Engineer: The binder covers a surface of strands and loops, rich in tyrosines, on an SH3b domain-containing protein from the Bacillus cereus group. It is an antibody Fv, numbered sequentially along each chain.

Target: MLKRKMSVFVLSFLTLAATFFPSGHAAFADGPGYYTVMSNGEYVNMRSGPSTRYGIMLAYKPGSFLYVDCYKHGAYITGYYGTSNIWNHVYDPNLNTYGYISDTYMYTGSSSPVVPMCHSDR

Starting design: VH: EVQLLESGGGLVQPGGSLRLSCAASGITFSNAAVLYWVRQAPGKGLEWIGSIIGRGRSRTYYADSAKGRFTISRDNSKNTLYLQMNSLRAEDTAVYYCARILPRGHPLFNLWGQGTLVTVSS VL: DIQMTQSPSSLSASVGDRVTITCQASESIYNNALAWYQQKPGKAPKLLIYRASTLQSGVPSRFSGSGSGTDFTLTISSLQPEDFATYYCQQMSSVEPFAYTFGGGTKVEIK

Structure prediction before any mutation:
Amino acid sequence: MLKRKMSVFVLSFLTLAATFFPSGHAAFADGPGYYTVMSNGEYVNMRSGPSTRYGIMLAYKPGSFLYVDCYKHGAYITGYYGTSNIWNHVYDPNLNTYGYISDTYMYTGSSSPVVPMCHSDR
Amino acid sequence: EVQLLESGGGLVQPGGSLRLSCAASGITFSNAAVLYWVRQAPGKGLEWIGSIIGRGRSRTYYADSAKGRFTISRDNSKNTLYLQMNSLRAEDTAVYYCARILPRGHPLFNLWGQGTLVTVSS
Amino acid sequence: DIQMTQSPSSLSASVGDRVTITCQASESIYNNALAWYQQKPGKAPKLLIYRASTLQSGVPSRFSGSGSGTDFTLTISSLQPEDFATYYCQQMSSVEPFAYTFGGGTKVEIK
Repeated sequence: MLKRKMSVFVLSFLTLAATFFPSGHAAFADGPGYYTVMSNGEYVNMRSGPSTRYGIMLAYKPGSFLYVDCYKHGAYITGYYGTSNIWNHVYDPNLNTYGYISDTYMYTGSSSPVVPMCHSDR
Repeated sequence: EVQLLESGGGLVQPGGSLRLSCAASGITFSNAAVLYWVRQAPGKGLEWIGSIIGRGRSRTYYADSAKGRFTISRDNSKNTLYLQMNSLRAEDTAVYYCARILPRGHPLFNLWGQGTLVTVSS
Repeated sequence: DIQMTQSPSSLSASVGDRVTITCQASESIYNNALAWYQQKPGKAPKLLIYRASTLQSGVPSRFSGSGSGTDFTLTISSLQPEDFATYYCQQMSSVEPFAYTFGGGTKVEIK
């Protein structure tokens, strides 16, 4: 929800009074790409799977910029952007490490997935 | 064969400008790639100059020694990374390397070019 | 930017010696995002270690890395003649300002 509000059609195309009208244009990344980790200052865990029952691999402070290629459904998490069961599969190229971060901690400009669903072999 | 090849080095007077290129062959720069420039003055250590992260919604970052004078860009149609250097000074004399961090698992995930020499002298 | 202080600046050792090189960061390095490189004259740097302690594929097992936070170490357990080179650490944190700064280097000379 908040993600869409921030993407406000880049203000150059329409006059959004409260931004709860339009969704989904200039603030979105279109598909796989780099997205920002967001929190209220706490570190956000990258886990080996799409649930808090999976081990923590790495932890990221807000402002971290990670590559997202696909998503899965998993445990419901209440985080910075609200509640969701969407988990992004993320890559940190500097550490050559893959894992999952709840979409509730990622600025994508949409509360819906912005990347394809991961293949089942993941 | 996968290679990075720097070009565009040479002799330039103080206050001058030069554009370095880093062309990839045998591979295209992926959306997940992190590209960066490193220089090494004669007899000195390695110095990070700046980075470009992502492809479409890329972010660029610069060392203090380069801010305001150097610009990193990429041309996706030519599979080439650029370093535009302006207001050159004698202390910019160095071998300039381009480097790439690849996504996932490849033995050469941190790939470097051979370097190109820039000499700034009256 | 995080400053990386590397020591010693140079050392001399005999074949078979254990060699230890240290790197200290001006602030904590998140997720152990630290790499070690070997550079021989006239060549580009070669990655040895990433994520502080993970050995790059094809690198001999006599090389190892350790440490966390601000203090990191590269160890060569038994120095070989081909290990004559300069070694650099590099921090690679995935947070702003994404400055991938290097240590000053350590030149290893074989007696």

Analyst: All structures and binding effects here are computed, with none measured in a laboratory. Each trial modifies the incumbent, the best design so far, and is compared with it.

Engineer: The first trial pairs heavy-chain Arg57Tyr with light-chain Arg51Phe. What do those arginines touch?

Analyst: Heavy-chain Arg57 rests against target Ala29, while light-chain Arg51 lies against target Leu95 and hydrogen-bonds to its backbone and to Thr97. Predicted binding is much weaker, with no reliable placement. Phenylalanine cannot supply arginine's side-chain hydrogen bonds, a possible cause, though either mutation could be responsible.

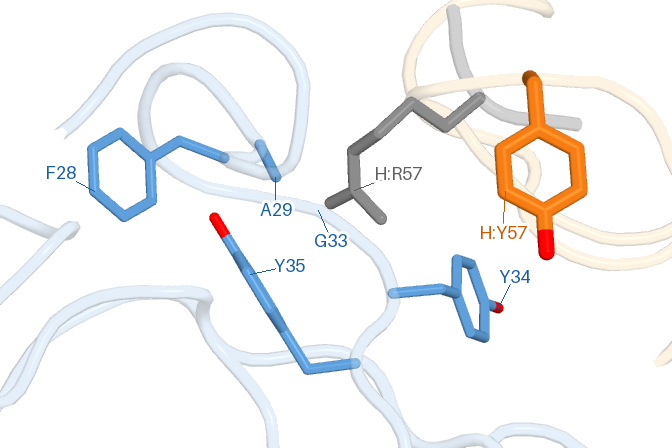
Heavy-chain Arg57Tyr, overlaid on the earlier pose near target Ala29 and Tyr35, with old side chains gray, new ones orange and target residues blue. Only one of the repeated predictions is pictured each time, with dashes for its possible hydrogen bonds; the text goes by what most predictions agree on, which may be fewer bonds.

Engineer: What about heavy-chain Phe109Ser with light-chain Ser94Asn?

Analyst: Heavy-chain Phe109 contacts target Asn96. Light-chain Ser94 hydrogen-bonds to target Asp92 and Asn94, and pairs backbones with Phe65. Predicted affinity is lower, and the pose is uncertain. Losing the ring or crowding the serine's polar niche might explain it.

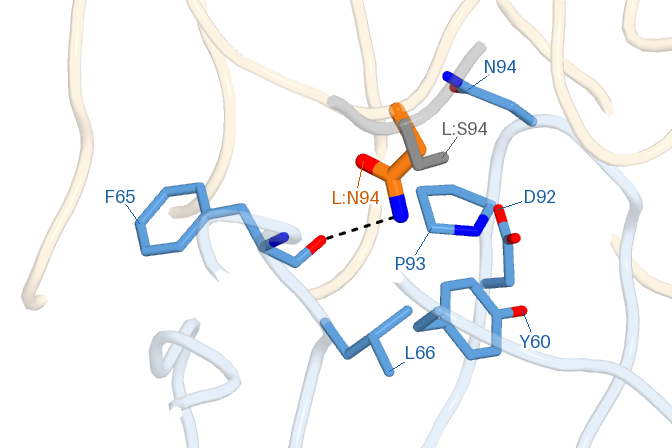
Light-chain Ser94Asn beside target Phe65, Asp92 and Asn94.

Engineer: And light-chain Arg51Tyr/Phe98Ser?

Analyst: Arg51 engages target Leu95 and Thr97, and Phe98 meets target Phe65. Predicted binding is far weaker, without a trustworthy pose. Both aromatic replacements for Arg51 accompany large losses, suggesting it matters, but this variant also removes an aromatic contact.

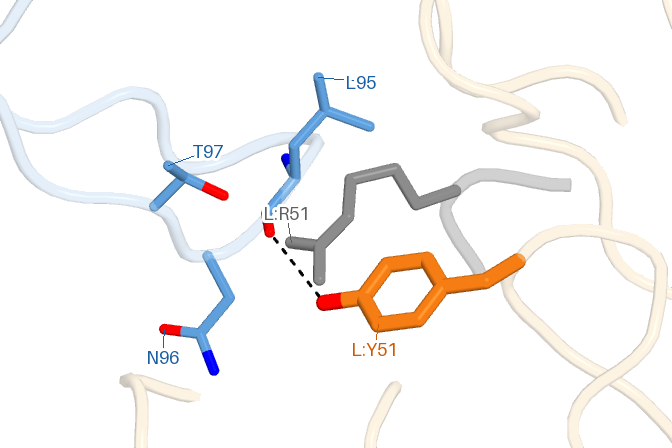
Light-chain Arg51Tyr beside target Leu95, Asn96 and Thr97.

Engineer: Suppose we combine heavy-chain Arg57Phe and light-chain Tyr50Arg.

Analyst: Heavy-chain Arg57 touches target Ala29, and light-chain Tyr50, a framework residue, lies across target Leu95 and Asn96. The pair gives much lower predicted affinity and no dependable arrangement. Arginine may cover that leucine poorly, although the two mutations cannot be separated.

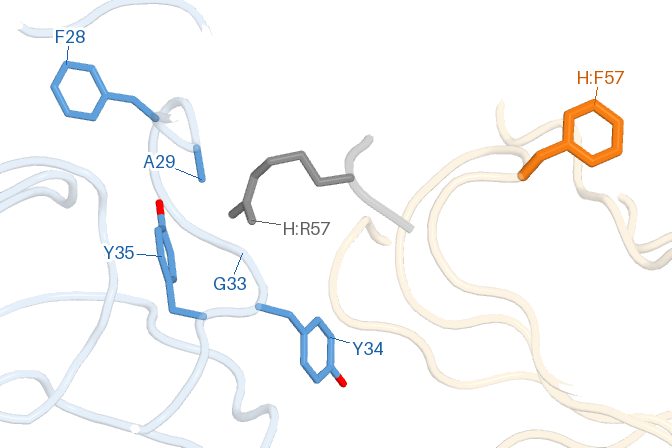
Heavy-chain Arg57Phe, overlaid on the earlier pose near target Phe28, Ala29 and Tyr35.

Engineer: How does heavy-chain Asn31Tyr/Ala32Val fare?

Analyst: Both original residues, in CDR-H1, sit against target Tyr67, and Ala32's backbone hydrogen-bonds to target Tyr34. Predicted binding is much weaker, and the binder's position is unclear. Extra bulk or valine's branching might disturb the loop, but no reliable contacts confirm that.

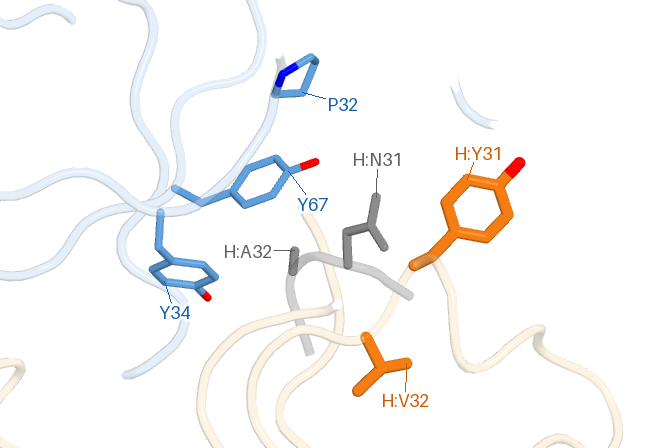
Heavy-chain Asn31Tyr/Ala32Val near target Pro32, Tyr34 and Tyr67.

Engineer: What does heavy-chain Gly105Arg do?

Analyst: This CDR-H3 glycine has no lasting contact with the target. Predicted affinity is about the same, so the starting design remains the incumbent. The arginine finds no partner either, which probably explains the indifference. Elsewhere, heavy-chain Arg57 gains a hydrogen bond to target Tyr35, and heavy-chain Arg104 is no longer near the like charge of target Arg122.

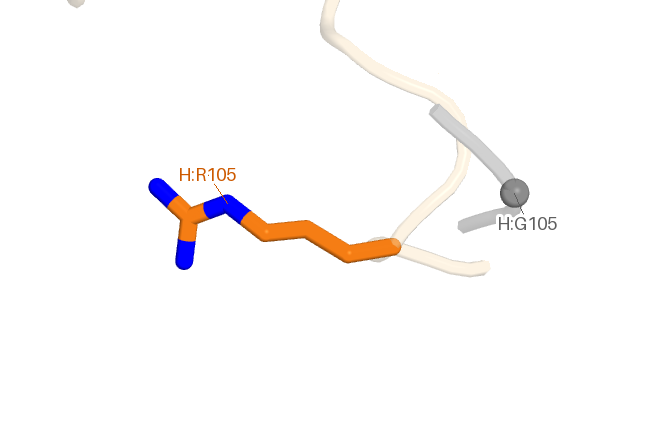
Heavy-chain Gly105Arg, with the old binder overlaid on the new pose and no target residue close enough to draw.

Engineer: Consider heavy-chain Arg59Met with light-chain Met92Asn.

Analyst: Heavy-chain Arg59 leans on target Phe65. Light-chain Met92 contacts target Asn94 and hydrogen-bonds to it through its own backbone. Predicted binding is weaker, with the pose unresolved. The shorter, polar asparagine may cover target Asn94 less well, or the arginine may be missed.

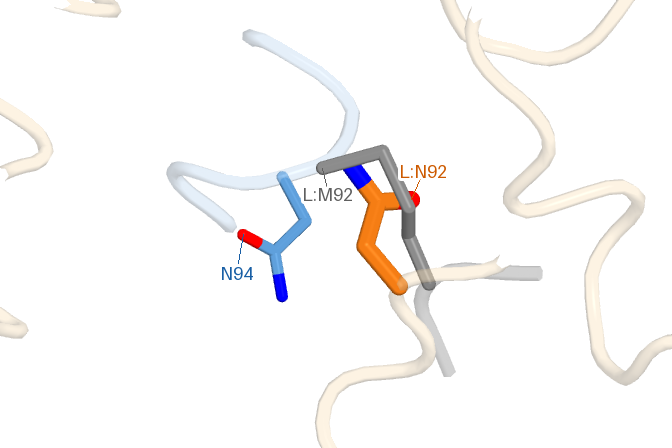
Light-chain Met92Asn beside target Asn94.

Engineer: What happens with heavy-chain Gly56Lys?

Analyst: Gly56, in CDR-H2, makes no consistent target contact. Predicted affinity is higher, and this variant becomes the incumbent. The lysine has no steady partner either, so contacts do not explain the gain. Attraction toward target Asp30 or an altered loop shape is only conjecture.

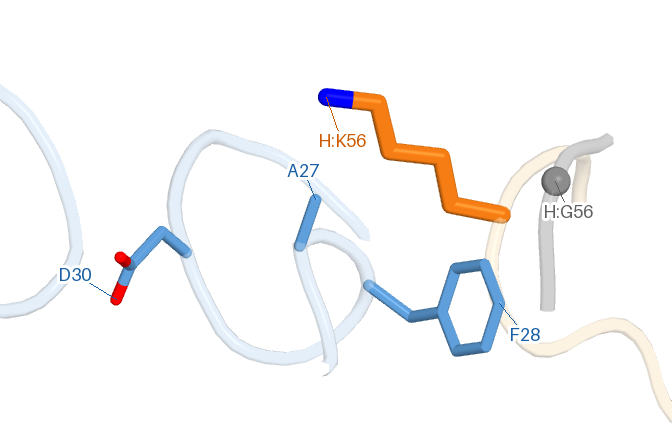
Heavy-chain Gly56Lys near target Ala27, Phe28 and Asp30.

Engineer: Now take heavy-chain Leu102Gly with light-chain Phe98Trp.

Analyst: Heavy-chain Leu102 hydrogen-bonds through its backbone to target Tyr91, and light-chain Phe98 contacts target Phe65. Predicted binding is stronger, so both mutations carry forward. The tryptophan reaches target Pro93 as well as Phe65, while the glycine only grazes Tyr91 and heavy-chain Arg57 leaves target Ala29. The larger ring plausibly covers more nonpolar surface, but neither mutation is tested alone.

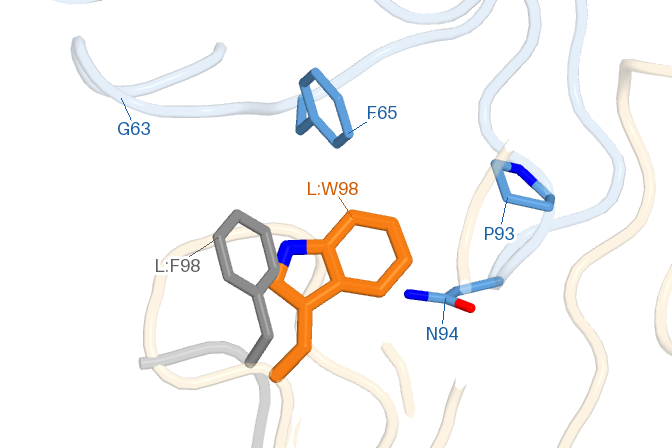
Light-chain Phe98Trp beside target Phe65 and Pro93.

Engineer: And light-chain Val95Leu?

Analyst: In the incumbent, this CDR-L3 valine just brushes target Ser64. Predicted affinity is essentially unchanged, and valine stays. Leucine reaches target Lys61, Gly63 and Ser64. However, light-chain Tyr30 leaves target Tyr43, and light-chain Met92 and Ser94 lose hydrogen bonds to target Asn94 and Asp92, respectively. The gains and losses may cancel.

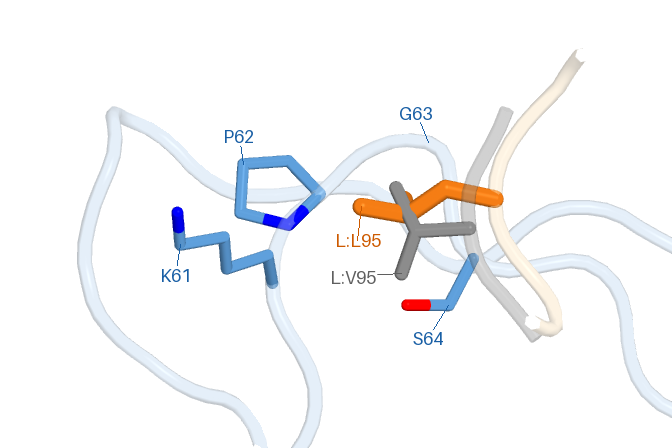
Light-chain Val95Leu beside target Lys61, Gly63 and Ser64.

Engineer: How about light-chain Tyr30Val/Ala33Phe, in CDR-L1?

Analyst: Tyr30 nestles against target Tyr43 and the stretch of Ala59, Tyr60 and Lys61, hydrogen-bonding to that stretch's backbone. Ala33 touches target Leu95. Predicted binding is far weaker. Valine keeps no steady contact, while phenylalanine meets target Asn94 and Leu95. Heavy-chain Arg104 gains contact with target Asn96, but light-chain Tyr50 leaves target Leu95 and light-chain Arg51 loses its bond to target Thr97. Both the missing tyrosine and crowding by the new ring are plausible causes.

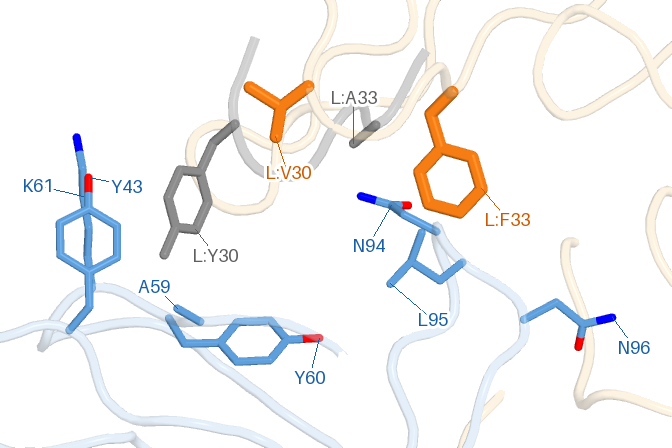
Light-chain Tyr30Val/Ala33Phe near target Tyr43, Lys61, Asn94 and Leu95.

Engineer: What follows from heavy-chain Arg57Asn/Arg104Pro?

Analyst: Arg57 now forms a salt bridge with target Asp30 and a hydrogen bond to the backbone of target Phe28. Arg104 lies against target Tyr98. Predicted affinity hardly moves, and the incumbent stands. Asparagine only skims target His25 and Ala26, while proline contacts target Tyr91 and Tyr98. Either the salt bridge contributes little or the proline compensates.

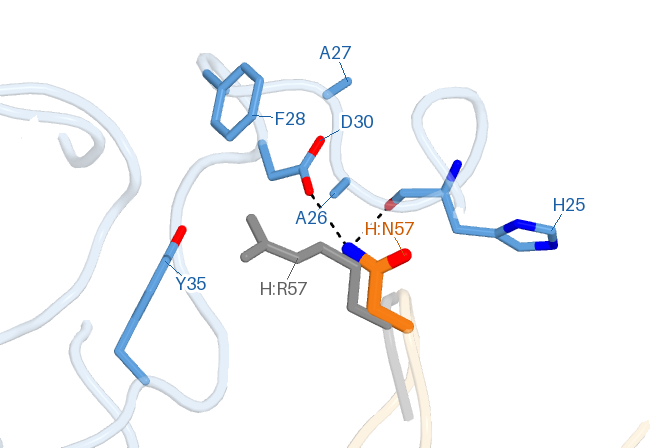
Heavy-chain Arg57Asn near target His25, Ala26, Phe28 and Asp30.

Engineer: And heavy-chain Phe109Leu on its own?

Analyst: The phenylalanine rests on target Asn96. Predicted binding is about level, so the mutation is not kept. Leucine preserves that contact, suggesting that nonpolar bulk can stand in for the ring. Heavy-chain Arg104 also reaches target Tyr91, and light-chain Tyr50 hydrogen-bonds to target Asn96.

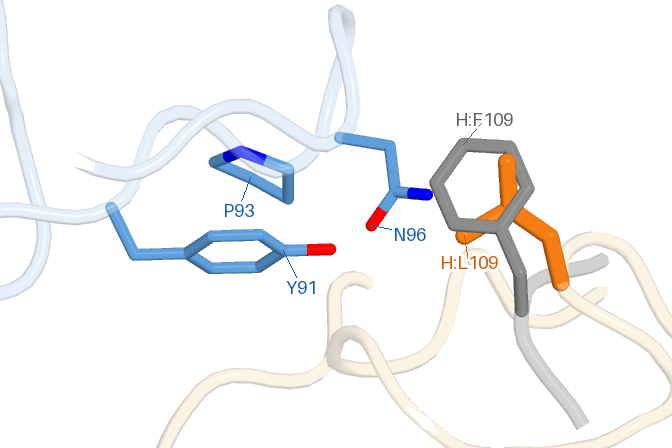
Heavy-chain Phe109Leu near target Tyr91, Pro93 and Asn96.

Engineer: What about heavy-chain Arg104Pro/Phe109Tyr?

Analyst: The original residues contact target Tyr98 and Asn96, respectively. Predicted affinity is higher, making this the incumbent. Tyrosine keeps the Asn96 contact and adds a hydrogen bond to the backbone of target Pro93, while proline has no steady partner. Heavy-chain Arg57 gains contact with target Tyr35 and a bond to the backbone of target Tyr34, and light-chain Ser94 loses its bonds to target Asp92 and Asn94. Tyrosine's hydroxyl is an appealing explanation, since phenylalanine and leucine lack one, but proline could also help by shaping the loop.

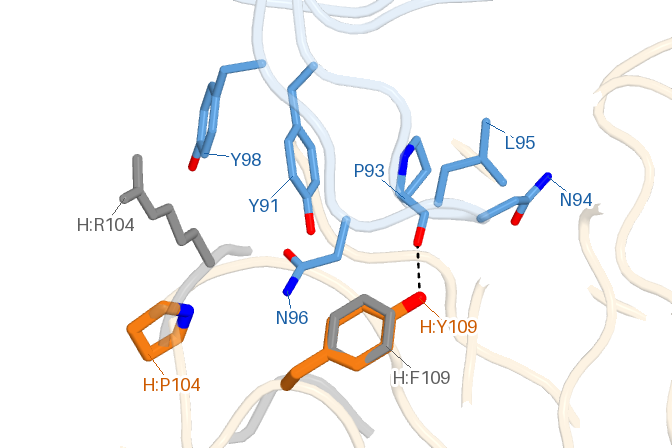
Heavy-chain Arg104Pro/Phe109Tyr near target Pro93, Asn96 and Tyr98.

Engineer: How does heavy-chain Ala32Trp/Arg59His compare?

Analyst: Ala32 touches target Tyr67 and bonds through its backbone to target Tyr34. Arg59 contacts target Phe65 and now hydrogen-bonds to target Thr36. Predicted binding is weaker, so neither mutation is kept. Tryptophan retains alanine's contacts and adds target Tyr91, and light-chain Tyr50 gains a bond to target Asn96. Histidine keeps Phe65 but loses the Thr36 bond, perhaps because it is shorter. That loss, or strain from the tryptophan, may outweigh the additions.

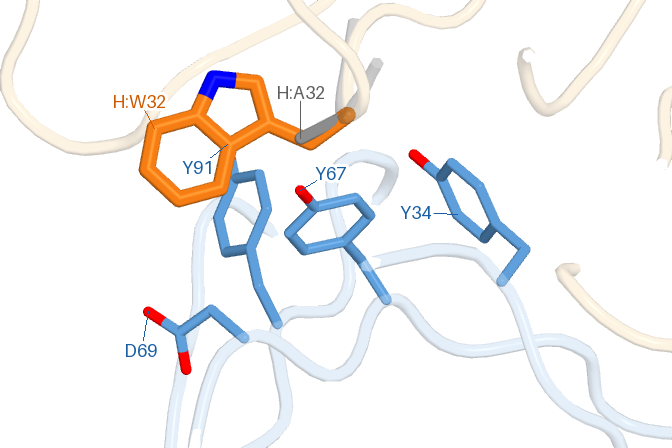
Heavy-chain Ala32Trp near target Tyr34, Tyr67 and Tyr91.

Engineer: Which design is best overall?

Analyst: The one carrying heavy-chain Gly56Lys/Leu102Gly/Arg104Pro/Phe109Tyr and light-chain Phe98Trp. Its predicted binding is far stronger than the starting design's, and its interface is modelled with confidence.

Final design: VH: EVQLLESGGGLVQPGGSLRLSCAASGITFSNAAVLYWVRQAPGKGLEWIGSIIGRKRSRTYYADSAKGRFTISRDNSKNTLYLQMNSLRAEDTAVYYCARIGPPGHPLYNLWGQGTLVTVSS VL: DIQMTQSPSSLSASVGDRVTITCQASESIYNNALAWYQQKPGKAPKLLIYRASTLQSGVPSRFSGSGSGTDFTLTISSLQPEDFATYYCQQMSSVEPWAYTFGGGTKVEIK

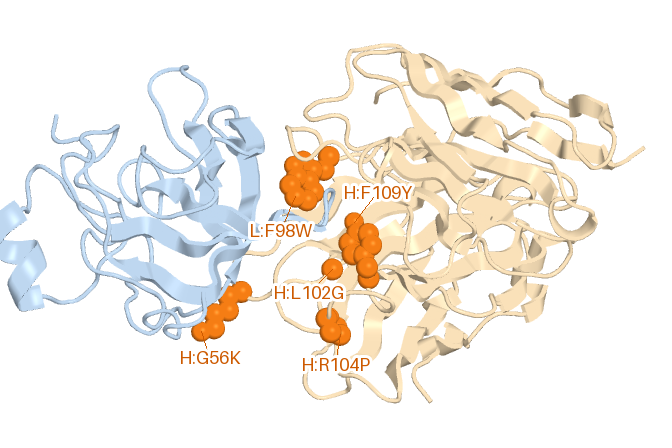
The whole final complex, with the target pale blue, the binder pale orange and side chains that differ from the start as orange spheres.

Engineer: So what does this target want from a binder?

Analyst: The predictions favor surrounding the target's Pro93 to Thr97 segment with side chains that combine close contact and hydrogen bonding: heavy-chain Tyr109 and light-chain Tyr50, Arg51 and Tyr100, supported by light-chain Met92. They also favor tyrosine at light-chain 30 for the backbone around target Tyr60, and a large aromatic at light-chain 98 for target Phe65. Long, polar arginine suits heavy-chain 59, spanning target Thr36 and Phe65. Lysine is preferred to glycine at heavy-chain 56, for unclear reasons.

Small residues appear safest at heavy-chain 32 and light-chain 33. Avoid aromatics at light-chain 51 or heavy-chain 57, and avoid stripping the rings from light-chain 30, 50 or 98. These warnings rest on paired mutations, so blame for any single position is provisional. Extra contacts alone do not ensure higher predicted affinity, especially when existing hydrogen bonds are lost.